# Mutating a nanobody against a DUF4188 domain-containing protein

The target is a DUF4188 domain-containing protein: MYEVEITNRETVVFVNSIRARSFKGFCWLWWHVPVIIRSVKRHYGAYECIPALVNPLQIVMVSYWLSYRELGEYYQSPFHWRLMDFVKRNPDALGMYFERYAPEKSGKYINGEFGLAKNFRRKL

The starting nanobody, numbered sequentially along its chain, is: QVQLQESGGGLVQPGGSLRLSCAASGGTFSDNAMSWVRQAPGEGREWVSSISGSGRSIFYADSVKGRFTIARDNVKNTLYLLMDSLKSDDTAVYYCAKGDLDEYFDPSVHWGQGTQVTVSS

Structure prediction before any mutation:
């Protein structure tokens, strides 16, 4: 079991979820799941991306970023603009939330590198 | 509080070029992502291109990729769009938009007045 040293206090954890509320929303969501994951994993400053299926109608993704600046740059990505365009044209198709968190202190880690541990060094 | 003013629009022939500018006043520009958005007559607004505050991340819509170039000058507080190989489908009012780091649902919350670009033979 180990902890990590958080040497960058600007790091931010981004939690988002999308739930389909219509057939069109369901089709759009499932068509775009690979694009969603790839867009975050390939973005500069995203050092961890954890997608999860809540149920067939809803996904949650937890992503870890070097700072608000890199996350804010992601907000301007082609995928994010496409999502917002879909939501404007189909206002009842998706339920969504987005939350941002700053880590208070290190977690505890066993038998793997997860979350903050993907970016920060282990404490002695 | 930020005032955005687009300029450089005009009438051009197909295949022509234009350089749009967006000057910002009354606020900071340097840490914000900036975007170009266009609206053709009778249509909704269409995202064209975005550039990060640092200039490191640059994005284009598929319809303009390879023909348009976005750039920024943080010293002059100015955003640019160099448009080459213009087509009639590019005819629209072009808007400069400033991103807000706190707005996920509306990545561009401040808009300029727009500049008209008309491409006709």
């Amino acid at each position: 079991m180990y902890e990590v040293e958080i040497t960058n206090r600007e790091t931010v954890v981004f939690v988002n979820s999308i739930r389909a509320r219509s057939f069109k929303g369901f089709c759009w969501l499932w068509w775009h799941v690979p694009v969603i994951i790839r867009s975050v994993k390939r973005h500069y400053g995203a050092y961890e991306c954890i997608p999860a299926l809540v149920n067939p109608l809803q996904i949650v993704m937890v992503s870890y970023w070097l700072s608000y600046r890199e996350l804010g740059e992601y907000y301007q990505s082609p995928f994010h603009w496409r999502l917002m365009d879909f939501v404007k044209r189909n206002p009842d198709a998706l339920g969504m939330y987005f939350e941002r968190y700053a880590p208070e202190k290190s977690g505890k880690y066993i038998n793997g590198e997860f979350g903050l541990a993907k970016n920060f060094r282990r404490k002695l | 509080q930020v005032q955005l003013q687009e300029s450089g629009g005009g009438l051009v022939q197909p295949g022509g070029s234009l350089r749009l500018s967006c000057a910002a006043s009354g606020g900071t520009f340097s840490d914000n992502a900036m975007s170009w958005v266009r609206q053709a007559p009778g249509e909704g607004r269409e995202w064209v291109s975005s550039i990060s505050g640092s200039g490191r991340s640059i994005f284009y819509a598929d319809s303009v990729k390879g023909r348009f170039t976005i750039a920024r000058d943080n010293v002059k507080n100015t955003l640019y769009l160099l448009m080459d190989s213009l087509k009639s489908d590019d005819t629209a009012v072009y808007y400069c938009a400033k991103g807000d780091l706190d707005e996920y649902f509306d990545p561009s919350v401040h808009w300029g007045q727009g500049t008209q670009v008309t491409v006709s033979s």

Every structure and change in binding described here comes from computer prediction, not from laboratory measurement.

## Trial 1: G99M

The nanobody's G99 lies in CDR3, and its contacts are unknown because the starting design cannot be placed reliably on the target. Is G99M predicted to bind better, worse or the same as this parent?

Worse, so the parent stays. Methionine adds a flexible hydrophobic side chain where there was none, but the variant's placement is also uncertain, and no contacts explain the result.

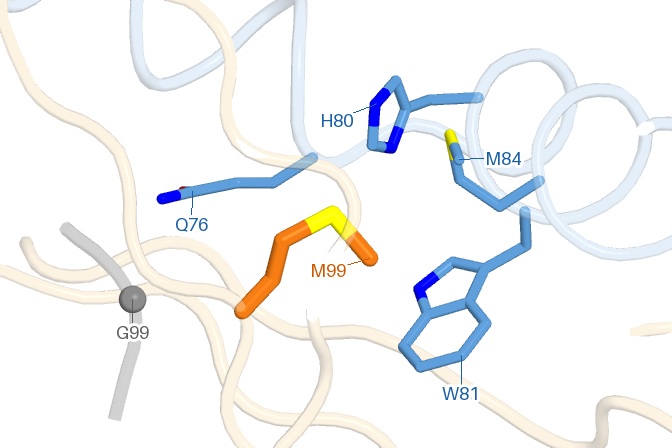
G99M is shown with target Q76, H80, W81 and M84, the old residue in gray, the new one in orange and the target's residues in blue. Throughout, dashed lines are the polar contacts of just the one model drawn; only those that persist from model to model count as bonds in the text.

## Trial 2: F59M

F59 is an aromatic residue in the nanobody's CDR2, with no dependable contacts in the parent. Would ordering F59M be expected to give me a better binder?

No, the prediction is a worse one, and F59 stays. A flat ring gives way to a flexible chain, but with neither design settling on the target, the cause is unclear.

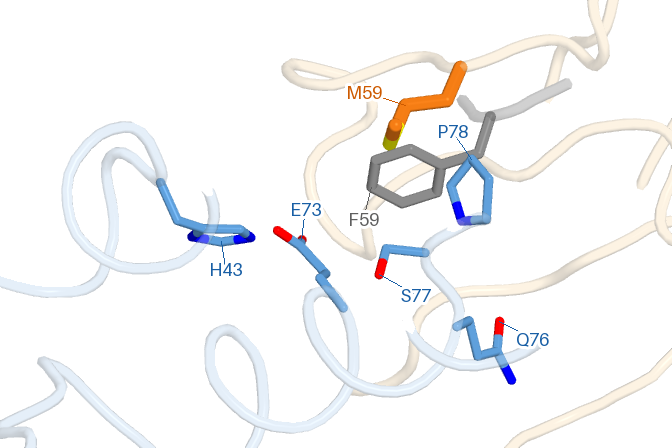
F59M is shown with target H43, E73, Q76, S77 and P78.

## Trial 3: G99M, E103D and S108T

These CDR3 mutations add methionine, shorten an acid and give a serine an extra methyl group, all at positions with unknown contacts. Is it true that variant and parent are predicted to bind about equally?

No, the variant is predicted to bind worse and is dropped. It still has no trustworthy placement, and the loss cannot be assigned to any one mutation.

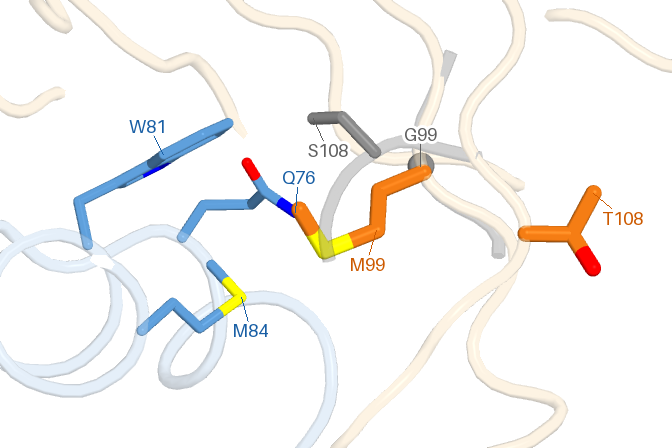
G99M and S108T appear with target Q76, W81 and M84.

## Trial 4: G99M and E103D

Here the nanobody keeps S108 and changes only G99 and E103, whose partners remain unknown. Does G99M with E103D make predicted binding better, worse or the same?

Worse, and the starting design remains the parent. No reliable interface emerges to explain why, though the pair evidently falls short even without S108T.

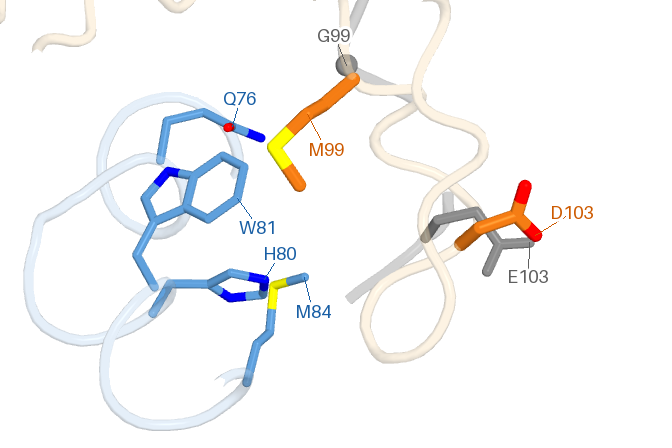
G99M and E103D appear with target Q76, H80, W81 and M84.

## Trial 5: G99M and P107L

Neither G99 nor P107 in CDR3 has an established target partner. Should I expect a better binder if I order G99M with P107L?

Yes, a far better one is predicted, and it becomes the parent. The nanobody now takes a well-defined position, with M99 and L107 both resting against Q76 and W81 in a helical part of the target.

Both side chains are hydrophobic and probably suit the broad tryptophan ring. Removing proline may also let the loop change shape. Since G99M alone fares worse, P107L makes the difference in this pair, but whether it would work without methionine is untested.

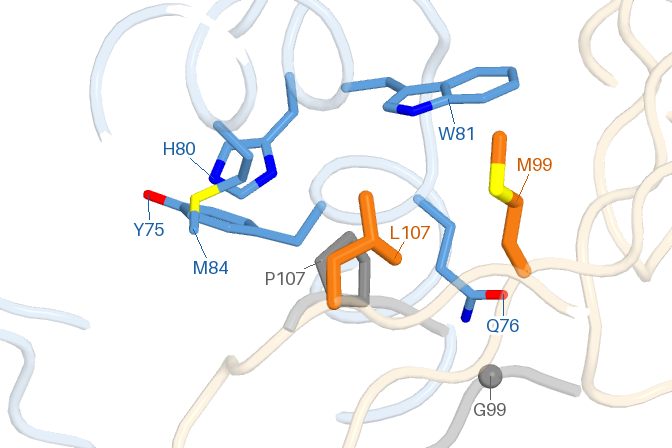
P107L and G99M are shown with target Y75, Q76, H80, W81 and M84.

## Trial 6: S50T

S50 in the nanobody's CDR2 lies against target P78. True or false: S50T leaves predicted binding about unchanged?

False; predicted binding improves, and T50 joins the parent. Threonine keeps the P78 contact, where its extra methyl group may suit the nonpolar proline ring. Meanwhile target H80 gains a hydrogen bond from the backbone of nanobody F105 and a contact with L107, while nanobody S52 leaves target E73. The benefit could therefore come from a small shift in how the nanobody sits.

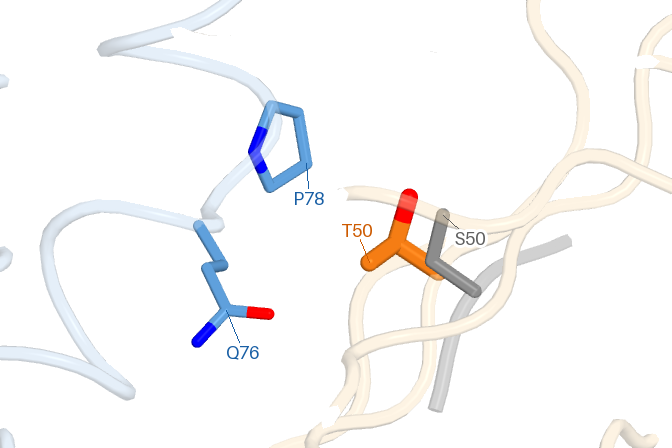
S50T is shown with target Q76 and P78.

## Trial 7: R56E

R56 in CDR2 leans on Y44 in a target loop. Does reversing its charge with R56E give better, worse or equal predicted binding?

Worse, so R56 stays. Glutamate still meets Y44, so the loss of a partner is not the explanation. Arginine's flat, positive end may simply suit an aromatic ring better than a carboxylate does.

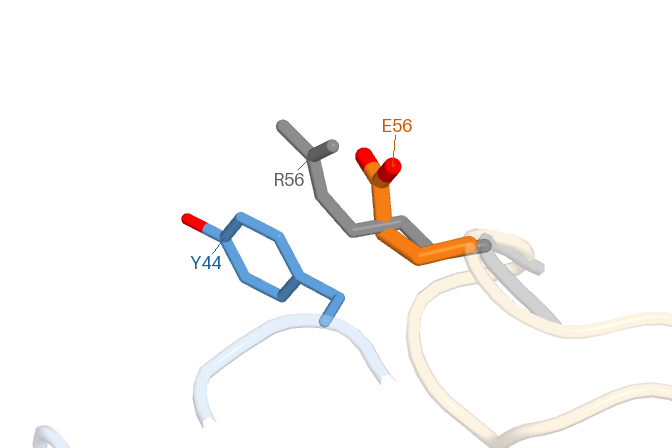
R56E is shown with target Y44.

## Trial 8: L107V

The nanobody's L107 nestles against target Q76, H80 and W81. Would ordering the shorter L107V get me a better predicted binder?

No, a far worse one, and leucine is retained. Valine loses those contacts and only grazes target Y75. The hydrogen bond from nanobody F105 to target H80 also disappears, although nanobody S52 regains target E73. Being hydrophobic seems insufficient here: the position probably needs leucine's reach.

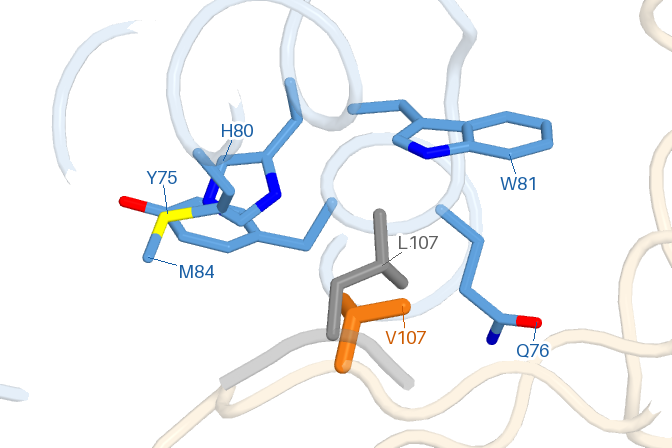
L107V appears with target Y75, Q76, H80, W81 and M84.

## Trial 9: E103D

E103 in CDR3 only brushes target Y68, and E103D keeps its charge while removing one carbon. Is it true that the variant should bind about as well as the parent?

No, it is predicted to bind far worse and is discarded. The nanobody no longer has a reliable placement. So faint an original contact does not explain so large a loss; an effect on the shape of CDR3 is one possibility.

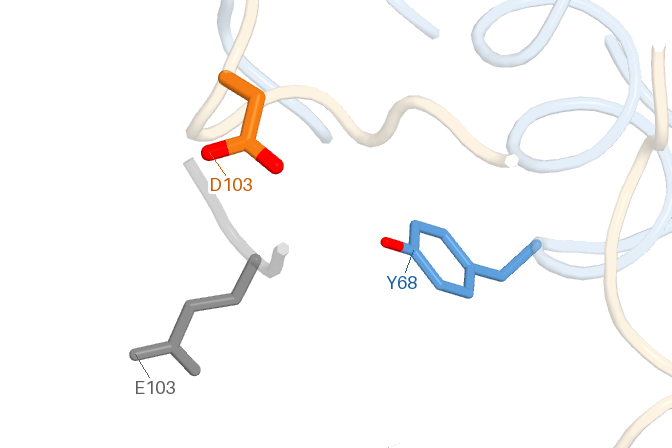
The E103D variant is laid onto the earlier design's pose, with target Y68 drawn.

## Trial 10: N32D, M99L and L101F

N32 in CDR1 skims target Q76. In CDR3, M99 contacts target W81, and L101 lies along target G72, Y75 and Q76. Are N32D, M99L and L101F together better, worse or the same for predicted binding?

Far worse, and none is kept. The variant's position on the target becomes uncertain. The added charge, the branched chain at 99 or the bulky ring at 101 could each disturb the fit, but this trial cannot separate them.

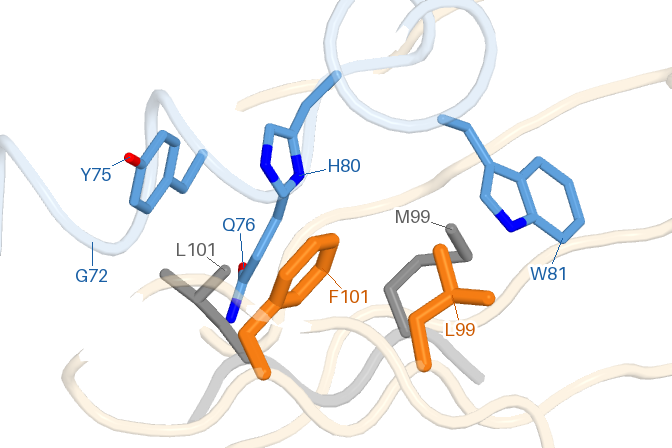
L101F and M99L are shown with target G72, Y75, Q76, H80 and W81.

## Trial 11: T50S, M99I and E103D

The nanobody's T50 meets target P78, its M99 meets W81, and its E103 just reaches Y68. If I order T50S, M99I and E103D together, can I expect stronger binding?

No, computed binding is far weaker, and the parent stands. There is no dependable complex to inspect. E103D alone causes a large loss in this parent, so the result says little about isoleucine at 99 or serine at 50.

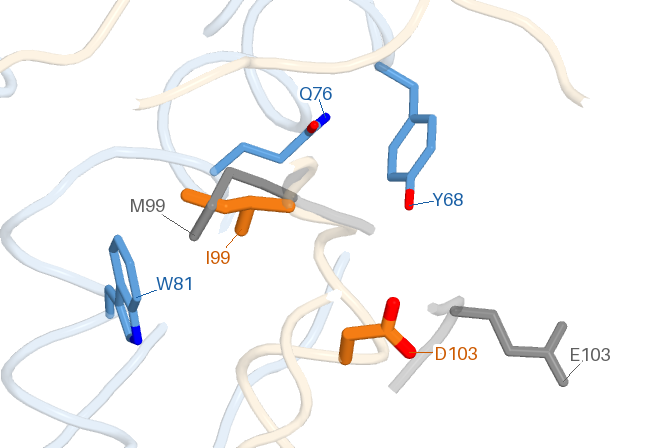
M99I and E103D are laid onto the earlier design's pose, with target Y68, Q76 and W81 drawn.

## Trial 12: D100E

D100 in the nanobody's CDR3 has no consistent contact with the target. True or false: D100E and the parent are predicted to bind about equally?

True, and the parent keeps D100. The longer glutamate finds no lasting partner either. Preserving the charge at a position without target contacts plausibly leaves this interface undisturbed.

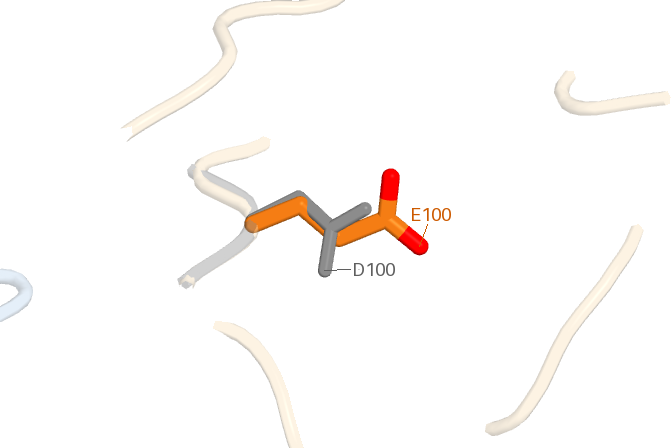
D100E is shown with no target residue close enough to be drawn.

## Trial 13: T50S, M99W and D100E

In the parent, T50 rests on target P78 and M99 on target W81, while D100 has no regular partner. Does combining T50S, M99W and D100E make modelled binding better, worse or the same?

Far worse, so the combination is dropped. S50 and W99 keep the same partners, and E100 still has none. Elsewhere, nanobody V37 loses target W81, and target H80 loses both its contact with nanobody L107 and its hydrogen bond to the F105 backbone. The large tryptophan may displace its neighbors, though it is not isolated here.

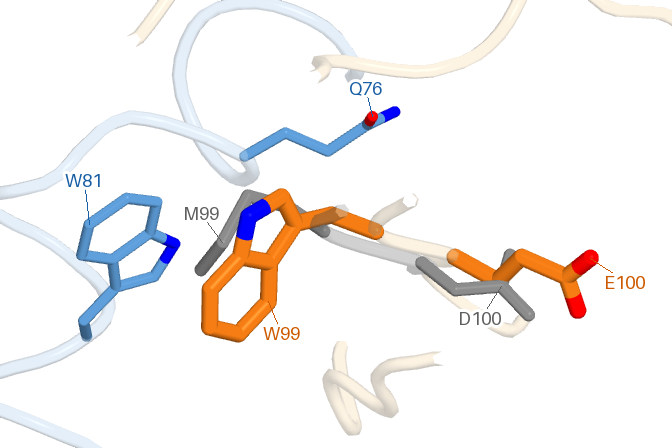
M99W and D100E appear with target Q76 and W81.

## Trial 14: M99W

This time only the nanobody's M99, which lies against target W81, changes. Would ordering M99W alone be predicted to give me a better binder?

No, a far worse one, and methionine stays. W99 contacts target Q76 and W81, and nanobody S52 picks up target E73. However, nanobody L107 loses both H80 and W81, and the F105 backbone loses its bond to H80. The rigid ring appears to make its own contacts at the expense of L107, whereas slender methionine can share W81.

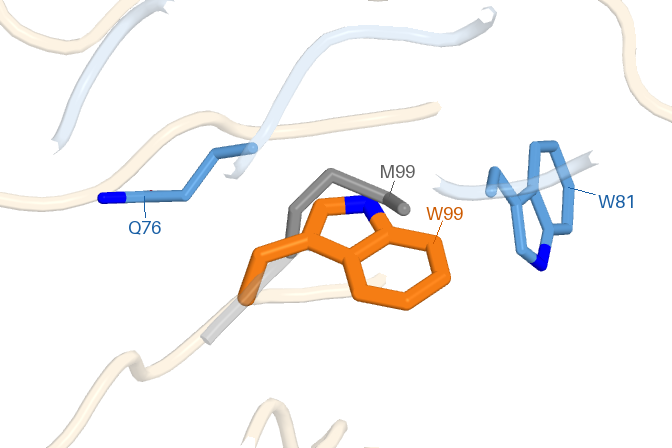
M99W is shown with target Q76 and W81.

## Trial 15: D100E and E103D

These mutations swap two CDR3 acids: D100, without a stable partner, and E103, which grazes target Y68. Is it true that predicted binding stays about level?

Yes, it is about the same, and the parent is unchanged. E100 remains without a partner, D103 lightly touches target Y68 and R100, and nanobody D31 gains a salt bridge to target R69.

D100E, neutral alone, thus offsets the large predicted cost of E103D. Perhaps the two acids jointly influence the loop's shape, but the contacts do not establish a mechanism.

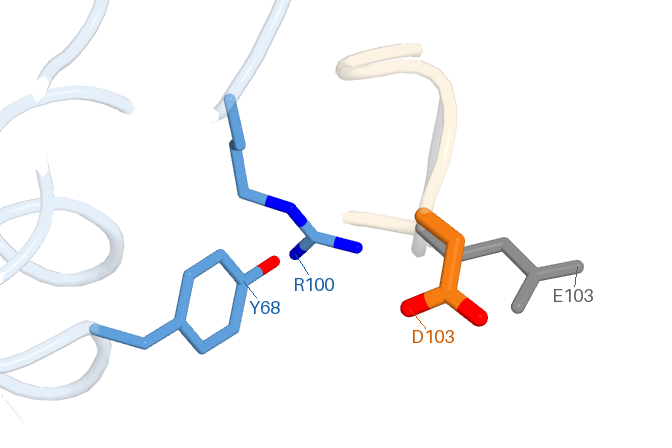
E103D is shown with target Y68 and R100.

## Trial 16: E103D and S108T

The nanobody's E103 makes its glancing contact with target Y68, and S108, also in CDR3, has no persistent partner. Should I expect a better binder from ordering E103D with S108T?

No, a far worse one is predicted, and neither mutation is kept. D103 still brushes Y68 and T108 finds no partner, but the bond between nanobody F105 and target H80 is lost. This fits a disturbance of CDR3 by E103D that S108T, unlike D100E, does not offset.

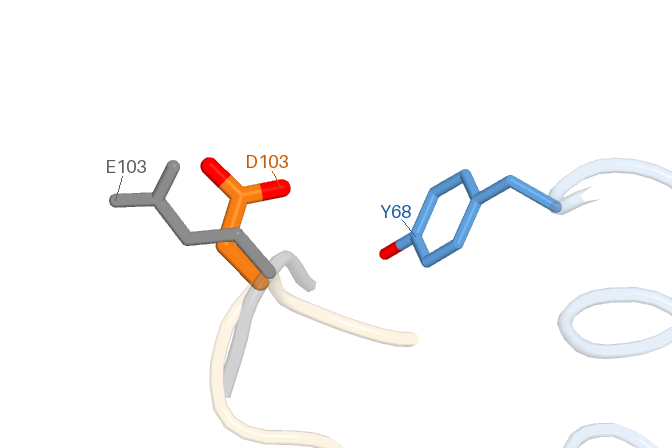
E103D appears with target Y68.

## Trial 17: T50S, G53R and S108T

In CDR2, T50 sits against target P78 and G53 scarcely reaches target E73, while S108 in CDR3 has no steady partner. True or false: a variant with T50S, G53R and S108T is predicted to match the parent?

False; it is predicted to bind better and becomes the parent, with all three mutations. R53 lies against target R69 and E73 and forms a hydrogen bond to the R69 backbone. S50 keeps P78, and T108 remains unengaged. Nanobody S52 regains target E73, while L107 loses target Q76.

Arginine's reach and hydrogen bonding may outweigh the repulsion from the nearby positive charge of R69. Still, no variant isolates G53R, so the gain belongs to the combination.

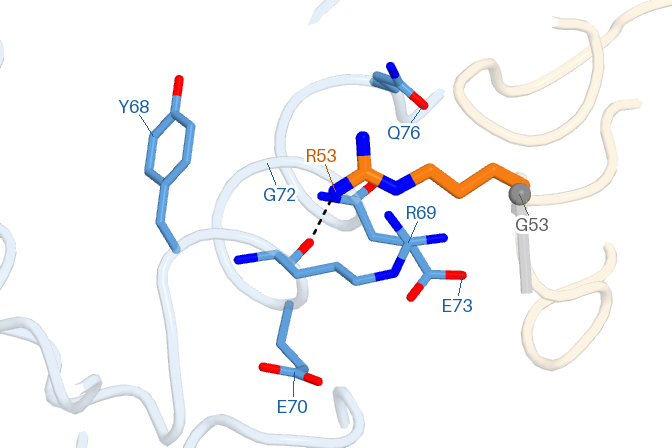
G53R is shown with target Y68, R69, E70, G72, E73 and Q76.

## Trial 18: S52D

S52 in CDR2 now touches target E73 and forms a hydrogen bond with it. Is S52D predicted to bind better, worse or the same?

Far worse, so serine stays. The variant cannot be placed reliably. Aspartate replaces a hydrogen bond donor with a negative charge beside a glutamate, which probably turns an attraction into a repulsion.

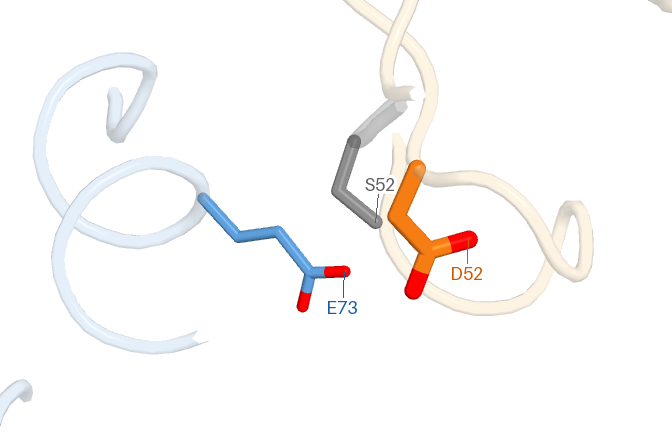
S52D is shown with target E73.

## The resulting design: G53R, G99M, P107L and S108T

The best design overall carries these four mutations, with position 50 back at serine. Its interface is modelled with confidence, and it is predicted to bind far better than the start.

Its sequence is: QVQLQESGGGLVQPGGSLRLSCAASGGTFSDNAMSWVRQAPGEGREWVSSISRSGRSIFYADSVKGRFTIARDNVKNTLYLLMDSLKSDDTAVYYCAKMDLDEYFDLTVHWGQGTQVTVSS

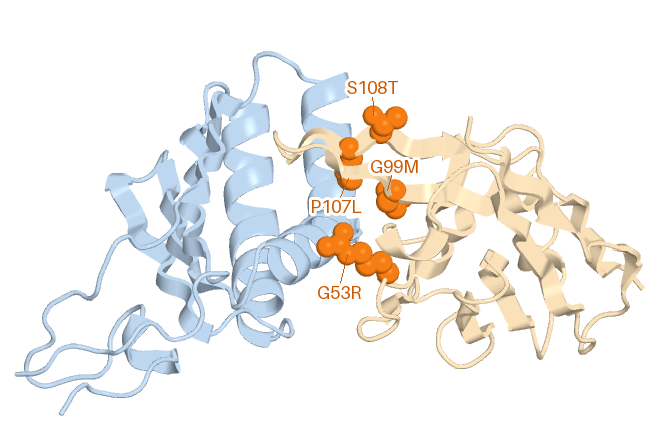
The whole final complex shows the target in pale blue and the nanobody in pale orange, with side chains that differ from the start as orange spheres.

## What does this target want from a binder?

The predictions favor well-fitted hydrophobic side chains around target W81, supplied by M99, L107 and V109 in CDR3 and by framework V37, W47 and W111. Flexible methionine at 99 works in company with leucine at 107, which also reaches target H80 and M84. Nanobody L101 covers target G72, Y75 and Q76, while F105 meets target F14, L71 and Y75. The F105 backbone bond to target H80 seems worth preserving, since several variants with far weaker predicted binding lose it. Nanobody W47, F59 and a small serine or threonine at 50 surround target P78.

Around target R69 and E73, the predictions favor polar partners. Nanobody S52 and S54 form hydrogen bonds with E73, R53 bonds to the R69 backbone, and D31 makes a salt bridge with R69. Beside target Y44, arginine at 56 is preferred to glutamate.

The predictions argue against an acid at nanobody position 52, bulky tryptophan at 99 and short valine at 107. They also favor keeping E103, whose shortening is tolerated only alongside D100E among the variants tried. Even a residue with little direct contact can matter greatly to the modelled interface.